# Mutating a minibinder against isopentenyl-diphosphate Delta-isomerase

Isopentenyl-diphosphate Delta-isomerase interconverts the five-carbon building blocks of isoprenoids. The site considered here spans loops, strands and helices, mixing hydrophobic side chains with positive charges.

Target sequence: MKKKSDLLILVDEKDNILGYETKEKCHEGSGLLHRAFSIFIFNDKDELFIQKRSKAKLLWPRYWSNTCCSHPRIGESYIHGANRRLVEECGFETELKYLSKFHYSADYYSHGSENEICTIFSGKYNGDVQINPLEMEDFKWINLGVLHDQVKSSPGIFTPWFKLELNILNNL

Starting 63-residue minibinder: MSIIMYLKEQIDDFRQEVELFYEALEKGDYELADIILEGLEDLSEFMYKMLKKLIKKIEEEER

Here is the predicted structure of the unmutated complex.
């Protein structure tokens, strides 16, 4: 029997809960559709906190991405899981606001895939950040205009979901 | 999204996971049932905290 912390929430395309499965199995092959979240944290200068994923990550290591993304586990709602991971990866808490939800899938060569119903949250924070080096190797606060220019000129250094999420946010 | 919308979404999740708990019991998968029940307890606790926060906010705003 797998431990509760190992189980992700399987869903259909309408986000109805179908069951549970391990993180490893959810990301094998073309991926099992499961719940995920992405968090976008802004400071008072309206700069976005972006992270550079740790070299230890199996999927998209060392790519630049949103502030924090992960998965609710069995027993967590989207907002509960988002609150937990923000503390675990970035070392702070802040009020999170729902922005959008979308279906996302992508393959990372032969190493695995993401196949997710993803809920996007945003929040504001101006204090110190204590990153978890197992999760990210670098971070920065970046002006959105500068970020959009970098995504246009160097799209290959950003995770595929981050680029999609930026388009979603720009059309809000 | 308001606290109420978050609560409603969590209530919908709770109902669906209760059904999965019931199915696990019917199949005799008591280890899975135990894990699901622990998850329902966590979800319930989180919803409770959210509702108490909302009630406190409303009480402070009423005069």
């Amino acid at each position: 029997m797998k431990k509760k912390s190992d189980l992700l929430i399987l869903v259909d395309e309408k986000d109805n809960i179908l069951g549970y499965e391990t993180k490893e199995k959810c990301h094998e092959g073309s991926g099992l559709l499961h719940r995920a979240f992405s968090i976008f944290i802004f400071n008072d200068k309206d700069e976005l906190f972006i992270q550079k994923r740790s070299k230890a990550k199996l999927l998209w290591p060392r790519y630049w991405s949103n502030t924090c993304c992960s998965h609710p586990r069995i027993g967590e709602s989207y907002i509960h899981g988002a609150n937990r991971r923000l503390v675990e990866e970035c070392g702070f808490e802040t009020e999170l606001k729902y922005l959008s939800k979308f279906h996302y899938s992508a393959d990372y060569y032969s190493h695995g895939s993401e196949n997710e119903i993803c809920t996007i949250f945003s929040g504001k924070y101006n204090g110190d950040v204590q990153i978890n080096p197992l999760e990210m190797e670098d971070f920065k606060w970046i002006n959105l205009g500068v970020l959009h220019d970098q995504v246009k000129s160097s799209p290959g250094i950003f995770t595929p979901w981050f680029k999609l999420e930026l388009n979603i946010l720009n059309n809000l | 999204m308001s606290i109420i919308m978050y609560l409603k979404e969590q209530i919908d999740d709770f109902r669906q996971e209760v059904e999965l708990f019931y199915e696990a019991l019917e199949k005799g998968d008591y280890e899975l049932a135990d894990i699901i029940l622990e998850g329902l307890e966590d979800l319930s606790e989180f919803m409770y905290k959210m509702l108490k926060k909302l009630i406190k906010k409303i009480e402070e705003e009423e005069r």

The binder's first helix reaches from target Y98 to target I17 and Y20, while its second meets target K4, I79 and H80. Below, residues belong to the binder unless labelled as the target's. Every structure and binding outcome here comes from computation rather than experiment.

## Round 1: D13S and I36N

The predicted binding outcome for D13S with I36N, compared with the starting design, is a large loss. D13 had a salt bridge to target R35 and contact with target I17, while I36 rested against target Y20. Losing the charge, the hydrophobic contact or both may be responsible, but the variant cannot be placed reliably.

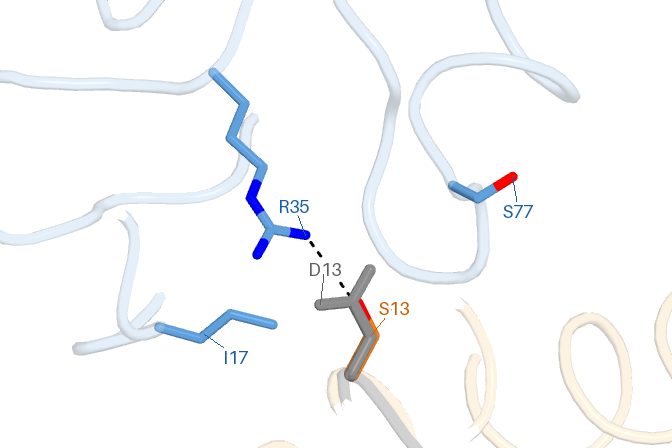
D13S near target I17, R35 and S77, with the old side chain gray, the new one orange and target residues blue. Only one of the repeated predictions is pictured each time, with dashes for its possible hydrogen bonds; only those that persist from model to model count as bonds in the text.

## Round 2: D13W, L20V and F46N

D13W, L20V and F46N sharply reduce predicted binding, again leaving the binder's position uncertain. The charge facing target R35 disappears, and side chains shrink opposite target L18 and Y20 (position 20) and target I79 and H80 (position 46). The starting design stays.

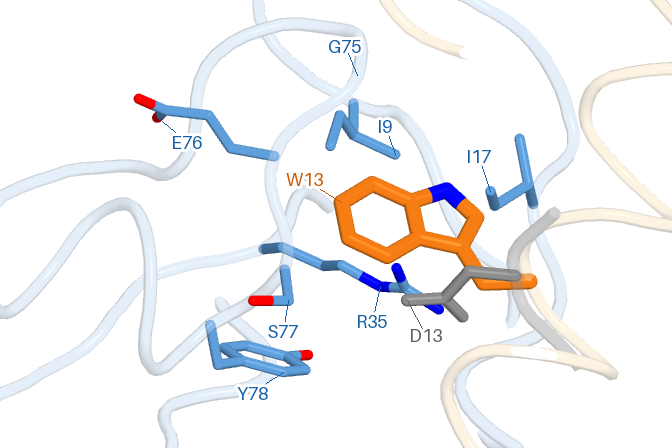
D13W near target I17, R35 and S77.

## Round 3: I35L and E45K

Computed affinity following I35L and E45K turns out higher. L35 keeps contact with target K2 and K4 but leaves target I74, and E38 gains a salt bridge to target K4. Position 45 has no lasting contact either way. The new bridge may explain the gain, though neither mutation is tested alone. Both carry forward.

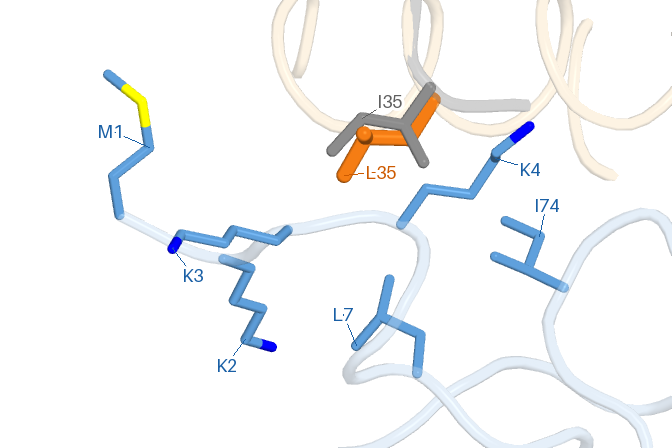
I35L near target K2, K4 and I74.

## Round 4: L20V and M50L

If L20V and M50L go ahead, the best design so far is expected to remain the better binder. Valine still reaches target Y20 but loses target L18, suggesting that length matters here. Position 50 gives up a faint contact with target I79, and the E38 salt bridge opens.

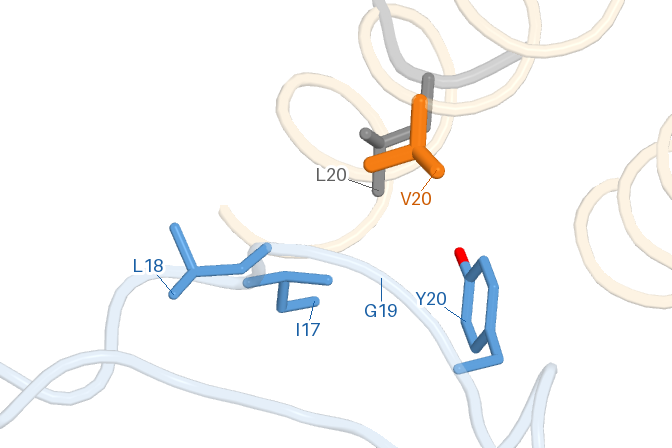
L20V near target L18 and Y20.

## Round 5: S2Q and D42G

For S2Q with D42G, the predicted verdict is an equivalent binder. Unlike serine, Q2 lies against target K97 and Y98 and hydrogen-bonds to the latter's backbone. Glycine at 42 forfeits a salt bridge to target K4. The effects may cancel, and neither mutation is kept.

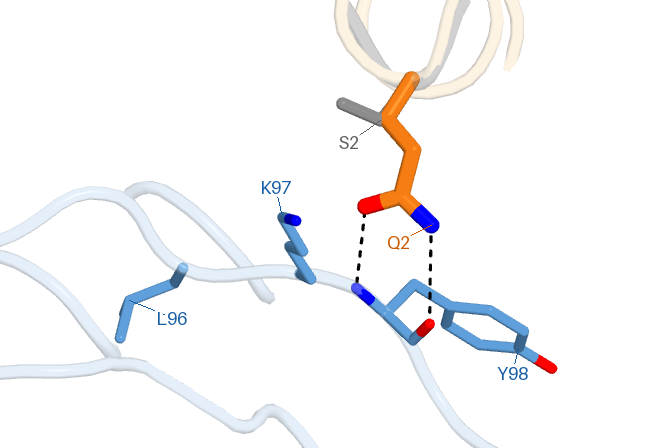
S2Q near target L96, K97 and Y98.

## Round 6: E31I and M50I

If the binder takes on E31I and M50I, its modelled engagement is badly impaired. The old side chains only grazed target M1 and I79, respectively, so losing those contacts hardly explains the drop. The cost may be indirect: Y6 leaves target F121, and Q10 loses its hydrogen bond to target S77.

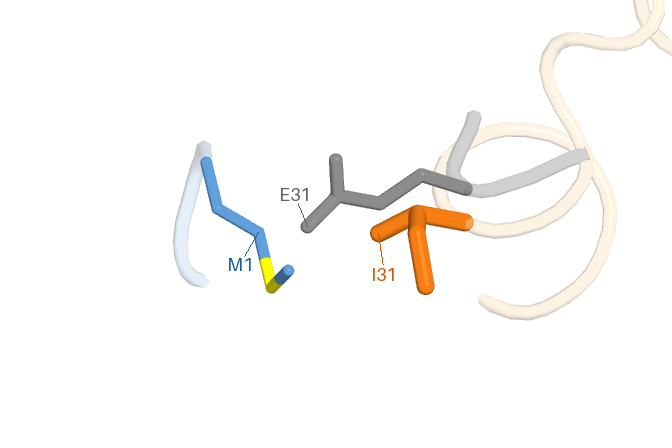
E31I near target M1.

## Round 7: E17D, E38V and D42E

The computed outcome for E17D, E38V and D42E, against the best design so far, is a loss. The shorter D17 still hydrogen-bonds to target Y20 but no longer nestles against it or target I17. Both salt bridges to target K4 vanish even though E42 remains acidic, suggesting that geometry matters alongside charge.

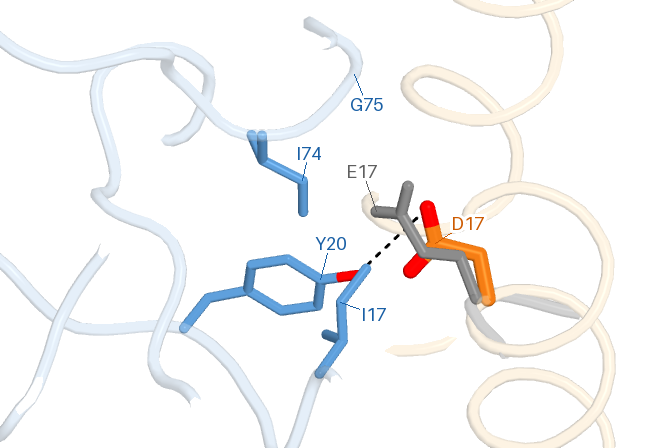
E17D near target I17 and Y20.

## Round 8: M5W and I36Y

M5W and I36Y greatly reduce predicted binding. Each keeps its partner, target Y98 and target Y20 respectively, but Y6 loses contact with the former and L20 with the latter. The larger rings may displace their neighbours. The E38 salt bridge also breaks.

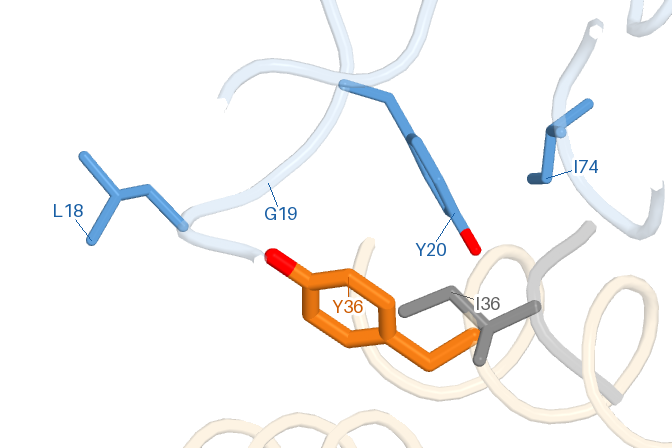
I36Y near target Y20 and I74.

## Round 9: Y6D, E17V and F46L

Modelled affinity following Y6D, E17V and F46L turns out far lower. Y6 sat among target I79, Y98 and F121 and hydrogen-bonded to the backbone of target L96 and Y98, and aspartate does none of this. V17 only brushes target I17 and Y20. Since L46 retains its partners, the other two mutations are the likelier causes.

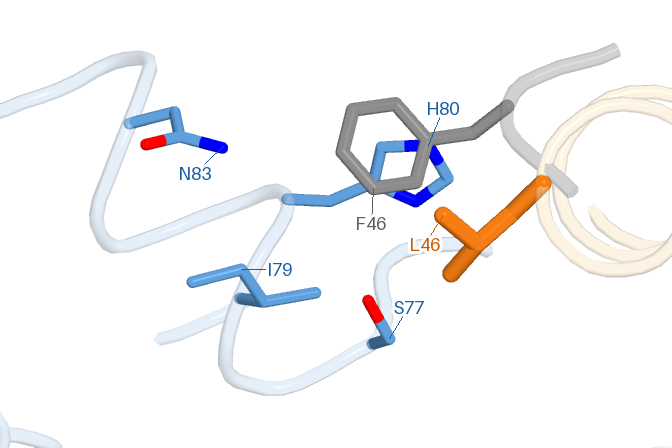
F46L near target I79 and H80.

## Round 10: Q10R, L35A and L43I

If Q10R, L35A and L43I go ahead, the best design so far is predicted to bind far better than the variant. R10 loses the hydrogen bond to target S77 and brings a positive charge near target R35, probably repelling it. A35 no longer reaches target K2, while I43 settles against target G75. The binder shifts, pulling Y6 from target Y98 and F121.

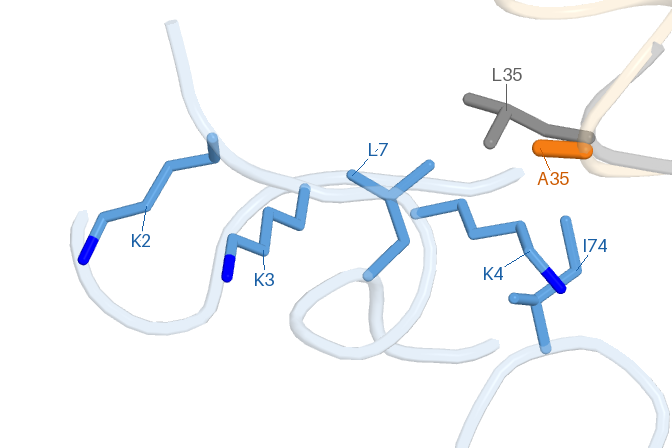
L35A near target K2, K3 and K4.

## Round 11: Q16I, L20A and E38D

For Q16I, L20A and E38D, the computed verdict is a severely impaired binder. No dependable placement emerges, so only chemistry offers clues. Isoleucine's side chain cannot replace Q16's hydrogen bond to the backbone of target I17, and alanine is probably too short to span target L18 and Y20.

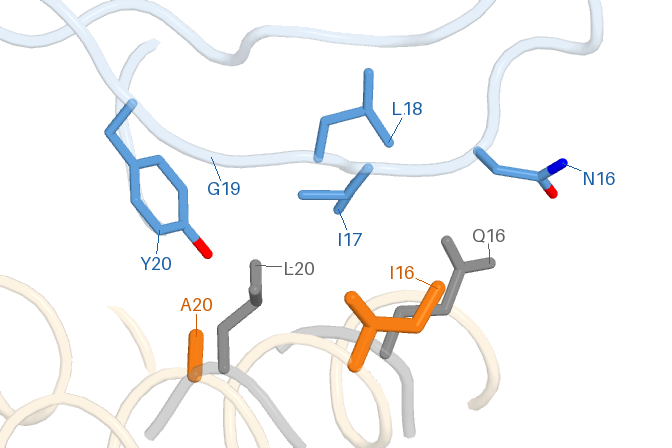
L20A and Q16I near target I17, L18 and Y20.

## Round 12: E31F and F46N

With E31F and F46N, engagement with the target is expected to be impaired. F31 finds no stable partner. N46 keeps target H80 but loses target I79, a hydrophobic neighbour that plausibly suits a ring better than a small amide. E38 also lets go of target K4.

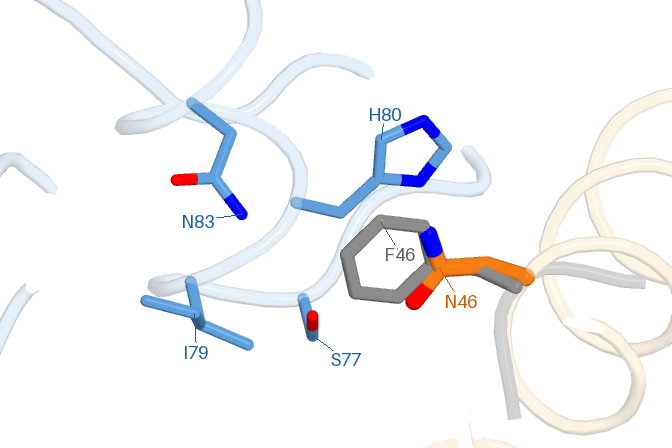
F46N near target I79 and H80.

## Round 13: E17L and F46N

The predicted outcome for E17L with F46N is a loss. L17 holds target I17 but gives up its contact and hydrogen bond with target Y20. N46 again loses target I79. New hydrogen bonds, from N46 to the backbone of target G75 and from Q10 to target H80, apparently fail to compensate.

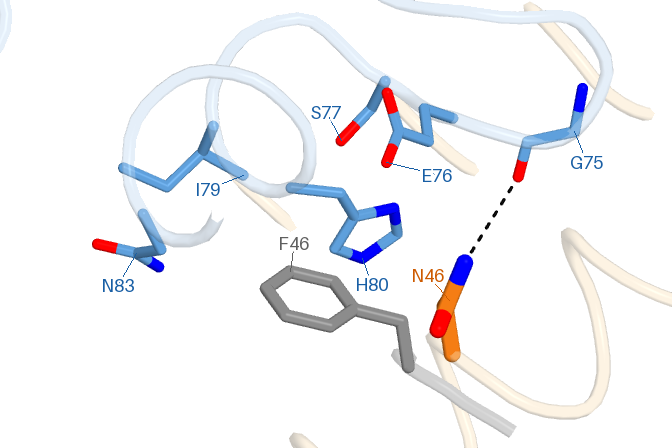
F46N near target G75, I79 and H80.

## Round 14: E17F, I36F and E38D

E17F, I36F and E38D steeply reduce modelled binding. F17 trades target Y20, hydrogen bond included, for target I9 and G75. F36 adds target I74, and D38 keeps the salt bridge. As in round 8, a ring at 36 accompanies L20 losing target Y20, which hints at crowding.

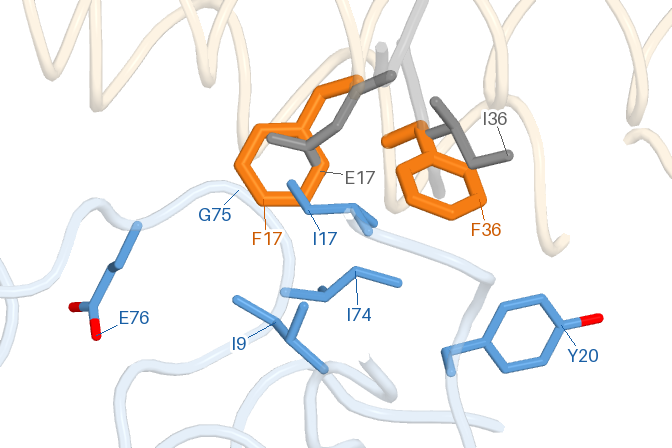
E17F and I36F near target I17, Y20 and I74.

## Round 15: S2Q, Q10A and L43G

Predicted affinity following S2Q, Q10A and L43G turns out higher. Q2 again engages target K97 and Y98, this time with D42 intact. A10 surrenders the hydrogen bond to target S77, and position 43 remains a glancing contact. The smaller side chains may let the helices settle, since E17 gains a hydrogen bond to the backbone of target G75 and L35 reaches target K3. All three mutations carry forward.

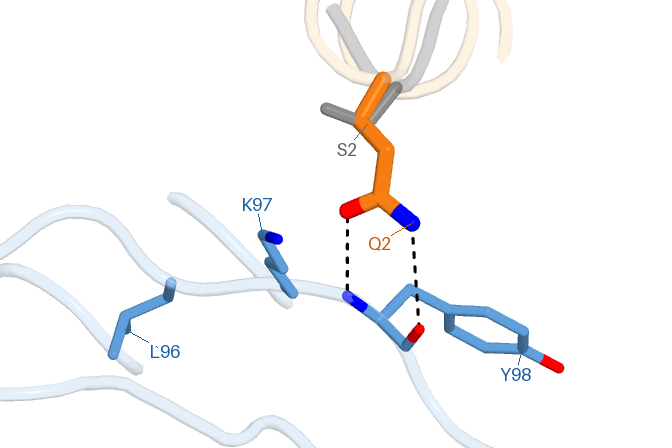
S2Q near target L96, K97 and Y98.

## Round 16: I4A and E41I

If I4A and E41I go ahead, the new best design so far is matched in computed binding. Neither position engages the target before or after, which fits the tie, although the E38 salt bridge drops out. Neither mutation is kept.

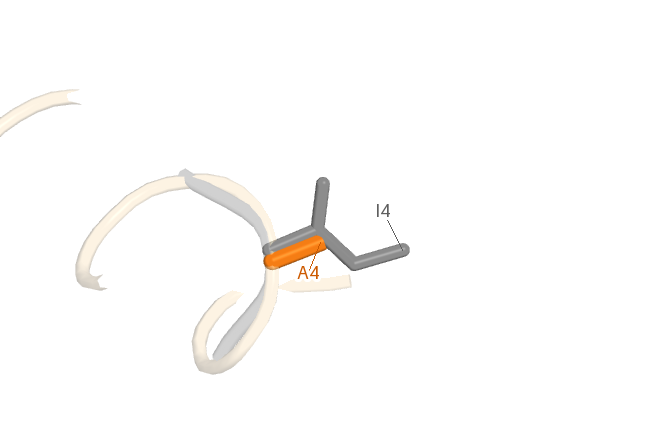
I4A, with no target residue close enough to draw.

## Round 17: A10Y, Q16I and L40Y

For A10Y, Q16I and L40Y, the modelled verdict is an impaired binder. I16 touches target N16 and I17 but lacks glutamine's hydrogen bond. Neither tyrosine turns its predecessor's faint contact into a firm one, and E17 loses its bond to target G75, perhaps because the added bulk disturbs the fit.

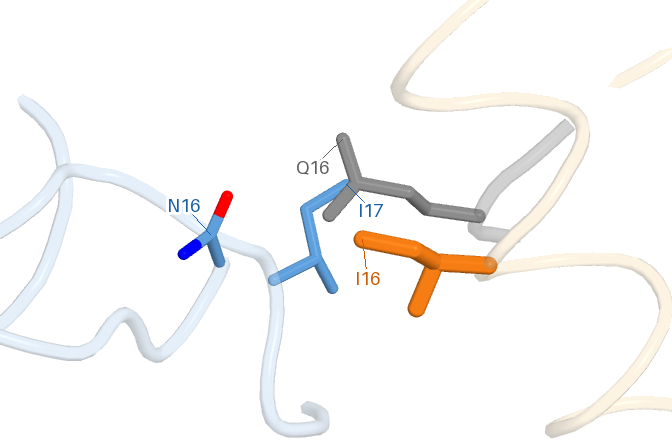
Q16I near target N16 and I17.

## Round 18: E38D and L40S

If the binder takes on E38D and L40S, its predicted engagement is impaired. Local contacts do not explain why: D38 still pairs with target K4, and position 40 still skims target G75. However, E17 loses target I17 and Y20, so L40 may help support that part of the interface.

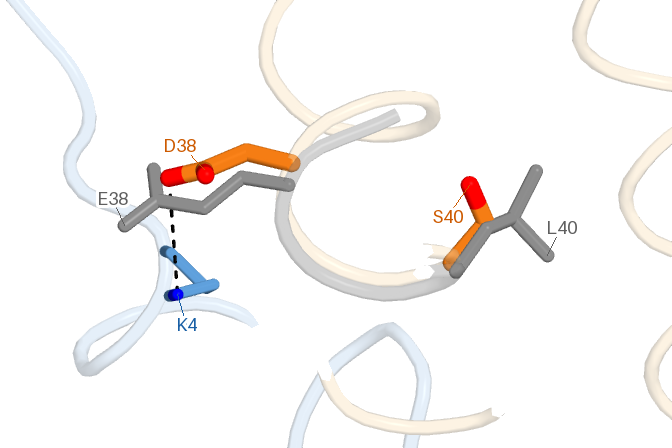
E38D and L40S with target K4.

## Round 19: R15K, E38D and M50L

The computed outcome for R15K, E38D and M50L is a wash. Position 15 stays out of contact, D38 preserves the salt bridge, and L50 loses only a light touch on target I79. A new bridge from E9 to target K101 brings no net gain, and none of the mutations is kept. The tie points toward L40S as the likelier problem in round 18.

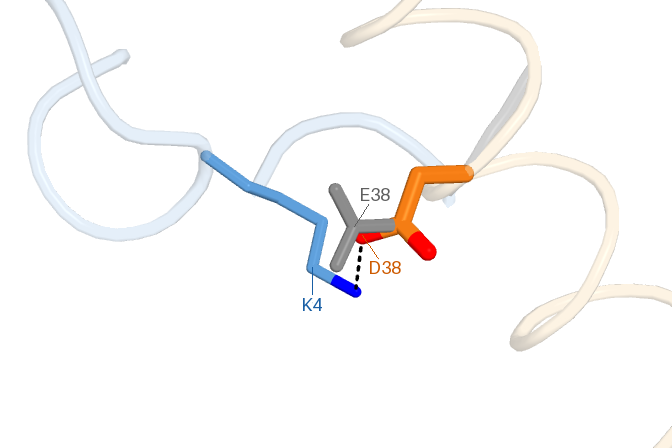
E38D near target K4.

## The resulting design

The best design overall comes from round 15. It carries S2Q, Q10A, I35L, L43G and E45K, has a confidently modelled interface, and is predicted to bind far better than the start.

Final sequence: MQIIMYLKEAIDDFRQEVELFYEALEKGDYELADLILEGLEDGSKFMYKMLKKLIKKIEEEER

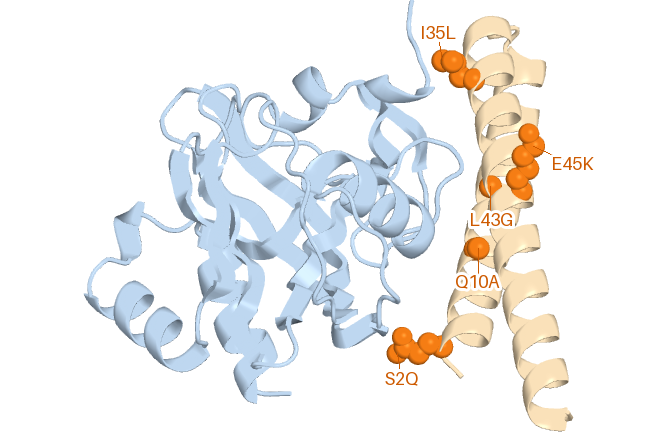
The final complex, with the target pale blue, the binder pale orange and side chains that differ from the start as orange spheres.

## What this target wants

Because mutations came in groups, preferences at single positions are inferences. On the first helix, the predictions favor glutamine at 2 and tyrosine at 6, which combine close contact with backbone hydrogen bonds around target Y98, with M5 alongside. They also favor aspartate at 13 facing target R35, then glutamine at 16, glutamate at 17 and leucine at 20 along target I17 to Y20.

On the second helix, they favor leucine at 35 against the target's N-terminal lysines, isoleucine at 36 against target Y20, and phenylalanine at 46 over target I79 and H80. Acidic residues at 38 and 42 pair with target K4, though either bridge can disappear in a variant that ties. Small residues fit at 10 and 43, and leucine seems worth keeping at 40.

The predictions argue against a positive charge near target R35, aromatic rings at 36, shorter side chains at 20, asparagine at 46, and replacements that remove the polar bonds at 6, 13, 16 or 17.